# Fitting a minibinder to an archaeal thioredoxin domain

The target, a thioredoxin domain-containing protein from Archaea, posed a problem of mixed chemistry. Its site placed greasy helical side chains among charges of both signs, so a binder had to cover nonpolar surface without stranding charged groups.

Target sequence: MSEIVELDRERFEEMITRCDKMIIVEFYSNSCRNCMSMEPVYSSLSSEMSDKAVFCRVNAELHQEISMLYGIWSVPTFKFFCRRKPIGEIVGAVNKTILRNTIVDFAQWRDNCVRGATPISYDMTGFA

Starting 90-residue minibinder: GDELRREASRLLKEIEELDKKPPSPEIEKKLRRLMARFLKVAIKVLEEDPEFEEMVENLRKFVEKLEDPNSSGMKGMVVKMLEVLLERIQ

Folding the sequences together gives this model.
Amino acid sequence: MSEIVELDRERFEEMITRCDKMIIVEFYSNSCRNCMSMEPVYSSLSSEMSDKAVFCRVNAELHQEISMLYGIWSVPTFKFFCRRKPIGEIVGAVNKTILRNTIVDFAQWRDNCVRGATPISYDMTGFA
Amino acid sequence: GDELRREASRLLKEIEELDKKPPSPEIEKKLRRLMARFLKVAIKVLEEDPEFEEMVENLRKFVEKLEDPNSSGMKGMVVKMLEVLLERIQ
Repeated sequence: MSEIVELDRERFEEMITRCDKMIIVEFYSNSCRNCMSMEPVYSSLSSEMSDKAVFCRVNAELHQEISMLYGIWSVPTFKFFCRRKPIGEIVGAVNKTILRNTIVDFAQWRDNCVRGATPISYDMTGFA
Repeated sequence: GDELRREASRLLKEIEELDKKPPSPEIEKKLRRLMARFLKVAIKVLEEDPEFEEMVENLRKFVEKLEDPNSSGMKGMVVKMLEVLLERIQ
């Protein structure tokens, strides 16, 4: 079944480079209350939508070098990748419907990641 | 190309040696200058590859912050990020 893959730096590089599905990476911290509230949502979607994406997470406190390289300024942040290229992100906690719909939208763009794709950022921290 | 990659490697070694010294305003100023130079070299290597477009834009923002004498709070993890970045450009 599907499960959320915990990534360190080397596994992060391998995953975004080698995987032929869309990759979702949640950047989180163990002290983040919004990250805790997202855990059941993310876990549920990892099972529901395993055919559309590989669900991953990175501890942003342990791997700040990755966070800095990808411009992760707050947690949780969900970053979407197609073959190494970031194709979008969600900043902040969101409900399940929003996250599901976003995954569907980005999955439709998977085969066109290089051509015509413009990274999209949804900043949800201002909608709370 | 190859000359830019060699320059990045030399800069990182200098940054790492300077980072081992006790902190001072003079050392911090020199670290910021060297880190900005390193990032500018890395940007030149990466900017021709569309795959790295977003990363290059993010790195340009780091350069702006390092060159702003009123900016602060950047140095803790920057060296580790530079190590990862050097691996990417080699």

Binder helices 3 and 4 lay over target M68 and L69. Helix 4 also reached target R9, E13 and E65, while a binder loop met target R84. All structures and effects described here came from computation, not experiment. Each mutant was compared with the baseline, the best design up to that point.

## M55→R, K65→V and K80→R

This mutant showed greatly reduced predicted binding and could not be placed reliably on the target. Binder M55 had rested on target L69 and Y70, where arginine's charge may have been unwelcome. Binder K65 had only grazed target W73, and K80 had paired with target E65. The mutations were discarded.

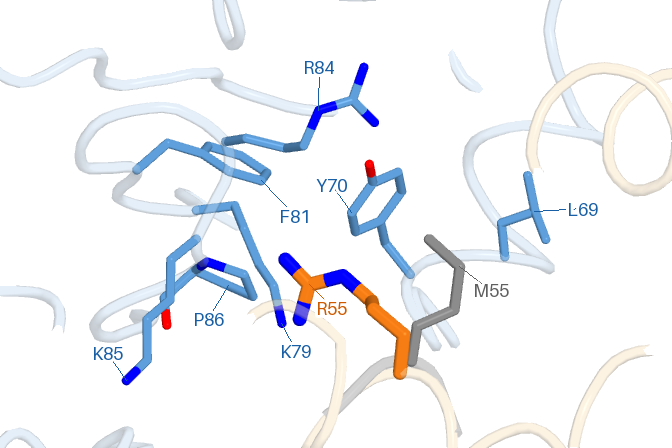
M55→R overlaid on the baseline pose near target L69 and Y70, with the old side chain gray, the new one orange and target residues blue. In every panel, a dashed line is a polar contact in that particular model; the text goes by what most predictions agree on, which may be fewer bonds.

## M77→Q, V78→L and L85→F

The modelled interaction lost strength, and the pose became uncertain. In helix 4, M77 had lain against target Q64 and M68, V78 had brushed M68, and L85 had contacted target L69. Added polarity at 77 or a rigid ring at 85 could have disturbed this packing.

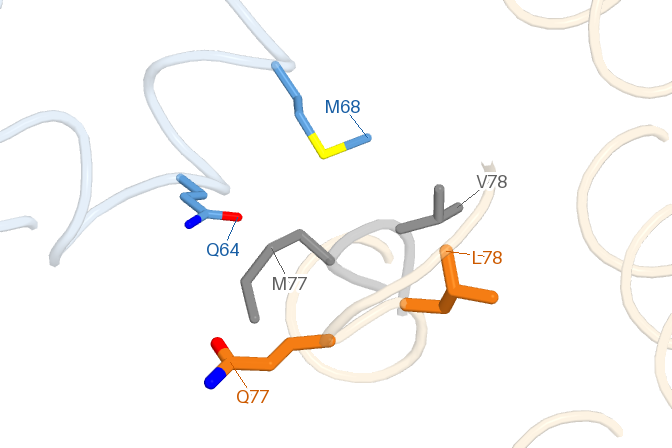
M77→Q and V78→L overlaid on the baseline pose beside target Q64 and M68.

## M77→T, K80→R and M81→Y

The interface was predicted to bind worse, with no dependable pose. Binder M81 had fitted against target E65, M68 and L69, and tyrosine may have been too stiff to replace it. Threonine's hydroxyl near target M68, or the altered partner for E65, could also have contributed.

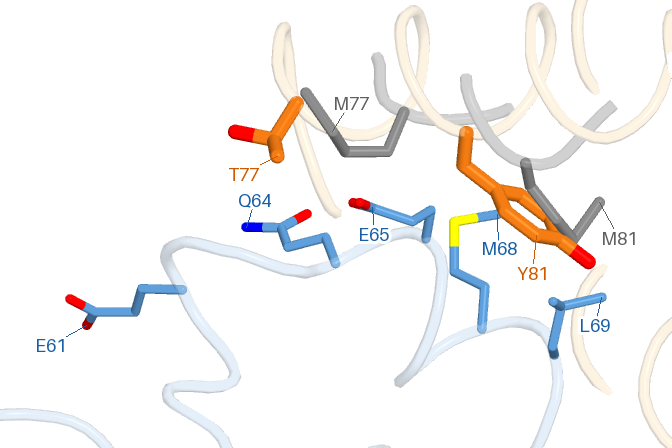
M81→Y and M77→T with target Q64, E65, M68 and L69.

## E83→D and V84→M

This mutant was expected to gain affinity. In helix 4, E83 had lacked a steady partner, whereas D83 formed a salt bridge with target R9. Binder V84 had touched target R9 and L69, and the longer methionine also reached F12, E13, E65 and I66, probably filling space that valine left open. Both mutations entered the baseline, their separate contributions unknown.

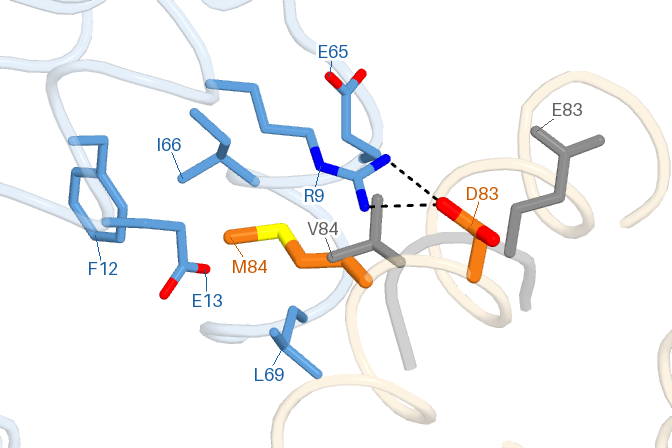
V84→M and E83→D with target R9, F12, E13, E65, I66 and L69.

## K80→M and L85→Q

In the model, this mutant behaved as a severely compromised binder without a settled position. Binder K80 now simply leaned on target E65, but methionine still removed a complementary charge nearby. Glutamine replaced the leucine covering target L69, plausibly weakening hydrophobic contact. Neither was kept.

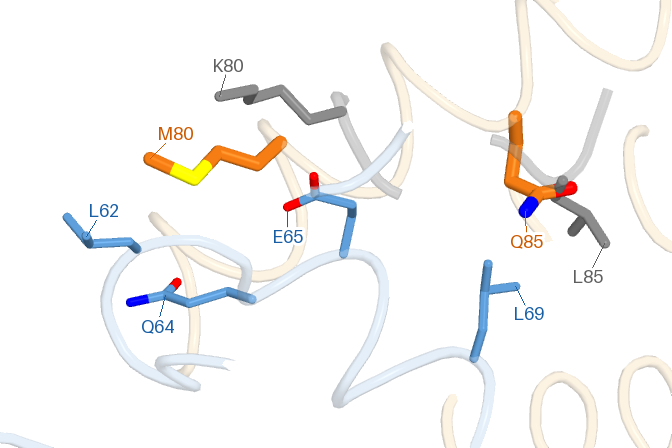
K80→M and L85→Q with target Q64, E65 and L69.

## E54→R and R88→E

Predicted affinity came out far behind the baseline, and no trustworthy pose emerged. Binder E54, in helix 3, had formed a salt bridge with target K79. Binder R88 had formed one with target E13 and hydrogen-bonded to Y70. The charge reversals probably turned both attractions into repulsions.

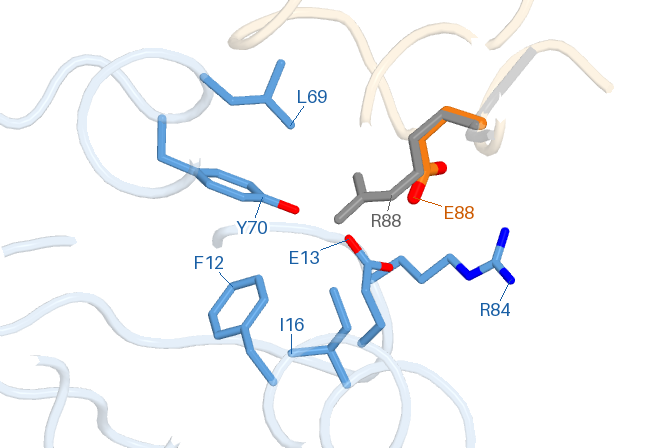
R88→E overlaid on the baseline pose near target E13, L69 and Y70.

## M55→S and D83→L

The mutant showed sharply reduced predicted binding, and its placement was unresolved. Serine was probably too small and polar to cover target L69 and Y70 as M55 had. Leucine could not maintain D83's salt bridge to target R9. Either loss might have been responsible.

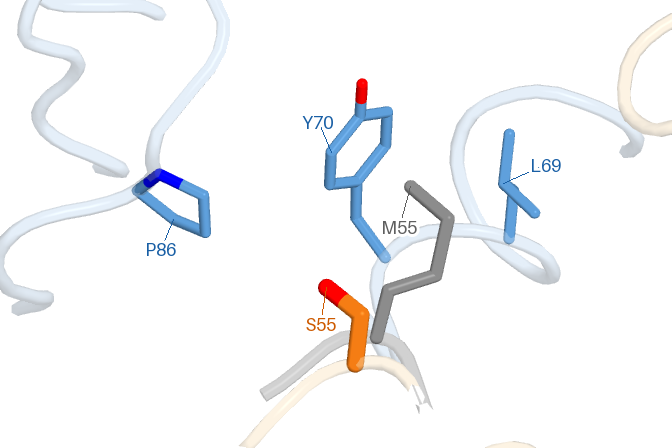
M55→S overlaid on the baseline pose beside target L69, Y70 and P86.

## E51→Q and L85→K

The computed interaction lost much of its strength, leaving no credible pose. Binder loop residue E51 had lain against target K85, and glutamine removed its complementary charge. Lysine brought a charge to the position that had covered target L69, where burying it would likely be costly.

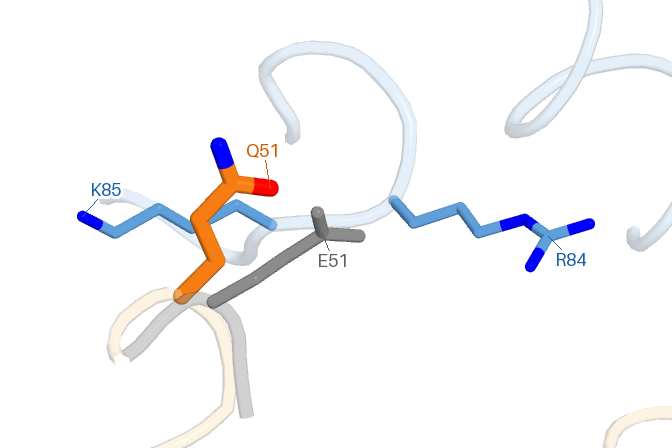
E51→Q overlaid on the baseline pose near target R84 and K85.

## E51→P and E87→D

This interface was predicted to bind far worse, with its geometry in doubt. Proline removed the acid beside target K85 and may have distorted the binder loop. In helix 4, E87 had paired with target R9 despite the nearby like charge of target E13, and the shorter aspartate may have upset that balance.

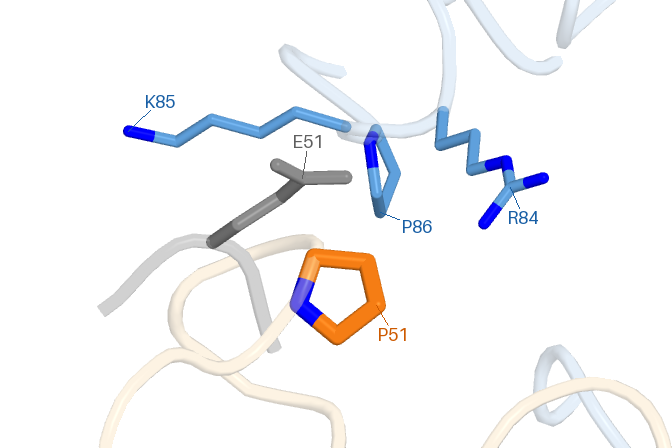
E51→P overlaid on the baseline pose near target R84, K85 and P86.

## E51→D and M77→V

The mutant was predicted to gain affinity. Binder D51 kept the contact with target K85 and added a salt bridge to target R84, which also engaged binder D49 and F52. The shorter acid seemed to seat the loop better. Valine preserved methionine's contacts with target Q64 and M68. The pair joined the baseline.

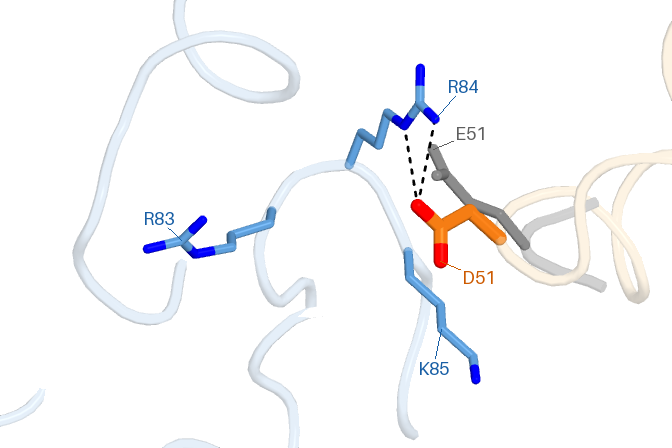
E51→D with target R83, R84 and K85.

## D51→E and M81→F

This mutant behaved as a badly compromised binder in the prediction, without a reliable pose. It lengthened the acid that bridged to target R84 and put a ring against target E65, M68 and L69. Earlier baselines had accommodated E51, so suspicion fell more on phenylalanine, echoing the tyrosine mutant.

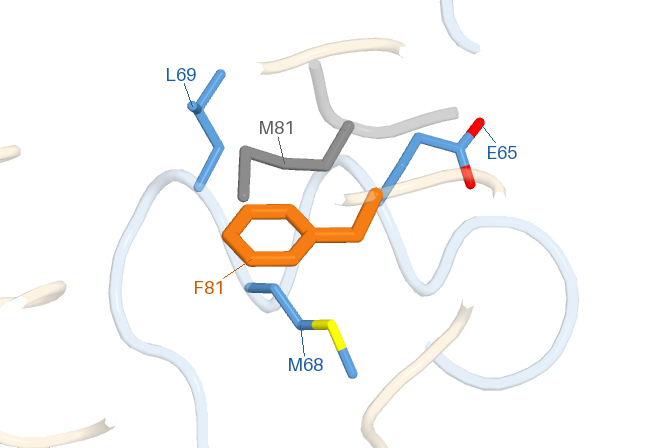
M81→F with target E65, M68 and L69.

## F52→Q, F62→L and K80→V

Modelled affinity fell well behind, and the complex was poorly defined. Glutamine removed the loop's ring from target R84, leucine shrank the helix 3 side chain touching target M68 and W73, and valine removed the lysine beside target E65. The loss could not be assigned to any one mutation.

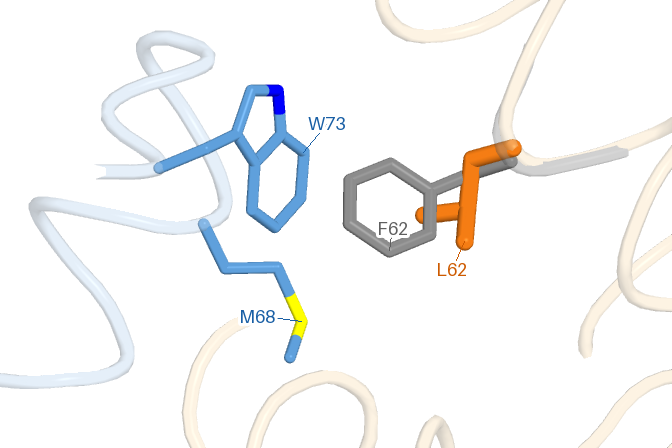
F62→L overlaid on the baseline pose beside target M68 and W73.

## D49→N and D83→I

The mutant showed much weaker predicted binding and no convincing placement. Binder D49 had paired with target R84, and D83 with target R9. Both replacements were neutral, suggesting that at least one of these arginines needed its acidic partner.

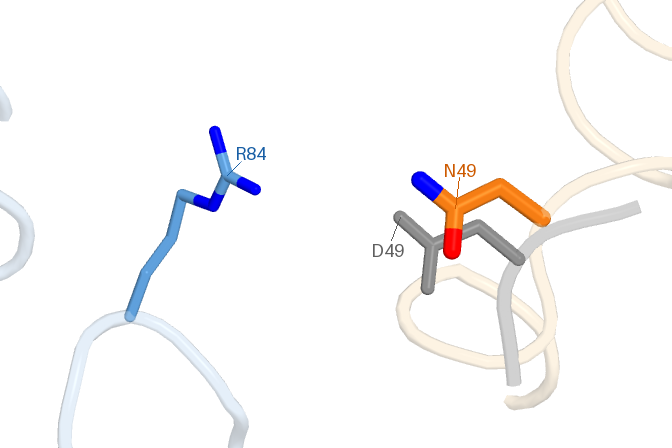
D49→N beside target R84.

## D51→E and V77→S

The predicted interaction lost strength. Binder E51 only skimmed target R84 and K85, and binder D49 and F52 also let go of R84. Serine still touched target M68 and gained a hydrogen bond to Q64, but this apparently could not compensate. The baseline retained D51 and V77.

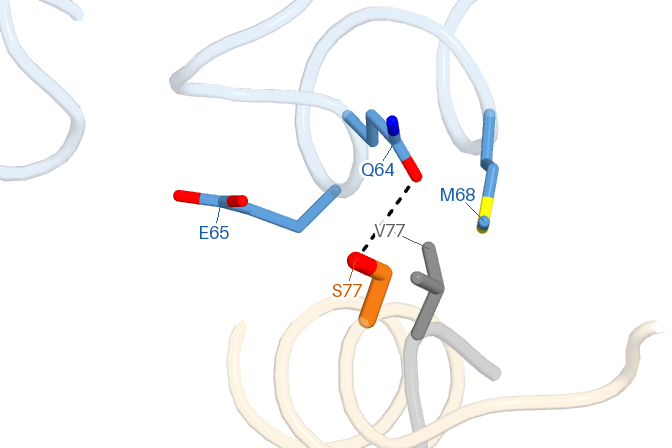
V77→S with target Q64, E65 and M68.

## F52→Y, V63→I and R88→I

This interface was computed to bind better. Tyrosine rested on target R84 as phenylalanine had, and binder position 63 remained without a steady partner. I88 gave up arginine's bonds to target E13 and Y70 for glancing contact with L69 and Y70, while binder F62 left target W73. The contacts did not explain the gain, but showed that R88 was dispensable here. All three mutations were carried forward.

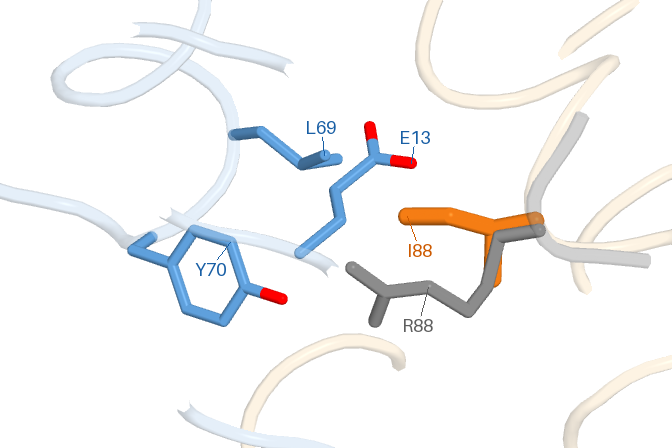
R88→I with target E13, L69 and Y70.

## F62→L, M74→D and V78→M

The mutant was expected to gain affinity. Binder L62 and M78 contacted target M68, as their predecessors had, and loop position 74 made no lasting contact either way. Binder D51 lost some packing on target R84, and M84 lost contact with target E65. No new contact accounted for the gain, although leucine at 62 was evidently tolerated. The mutations were kept.

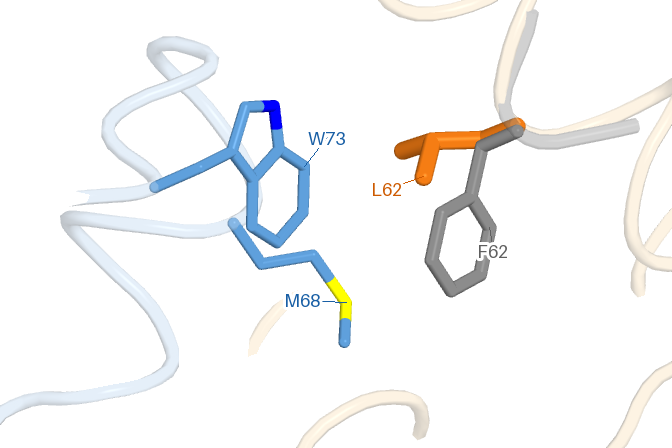
F62→L beside target M68 and W73.

## What the target wants from a binder

That last mutant was the best overall, with a confidently modelled interface and predicted binding far better than the starting design's.

Final sequence: GDELRREASRLLKEIEELDKKPPSPEIEKKLRRLMARFLKVAIKVLEEDPDYEEMVENLRKLIEKLEDPNSSGDKGVMVKMLDMLLEIIQ

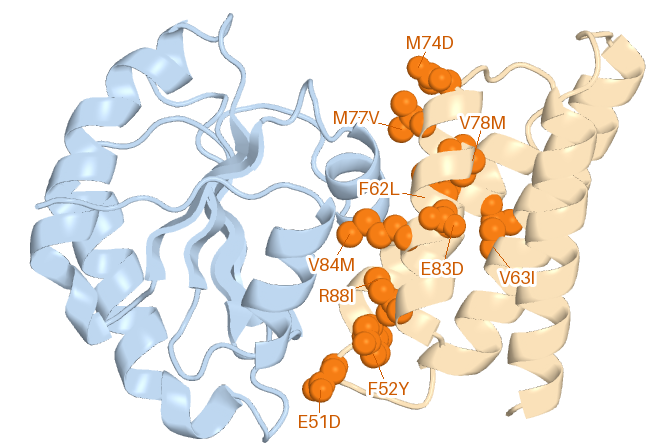
The final complex, with the target pale blue, the binder pale orange and side chains that differ from the start as orange spheres.

The predictions favored nonpolar cover for target M68 and L69, supplied by binder M55, L62, V77, M78, M81 and L85. Binder M84 extended that cover toward target F12 and I66. Binder N58, never mutated, hydrogen-bonded to the backbone of target M68 and L69.

Around this core, the predictions favored acids facing the target's basic residues: binder D49 and D51 at R84, E54 at K79, and D83 and E87 at R9. They also favored keeping binder K80 beside target E65 and a ring at binder 52, where tyrosine both packed against and hydrogen-bonded to target R84 in the final model. Binder position 88 accepted isoleucine against target E13.

Mutants fared worse in prediction when they put polar or charged residues at binder 55, 77 or 85, placed rings at 81 or 85, replaced K80, neutralized the interface acids or reversed paired charges. Because mutations always came in groups, each preference remained an inference.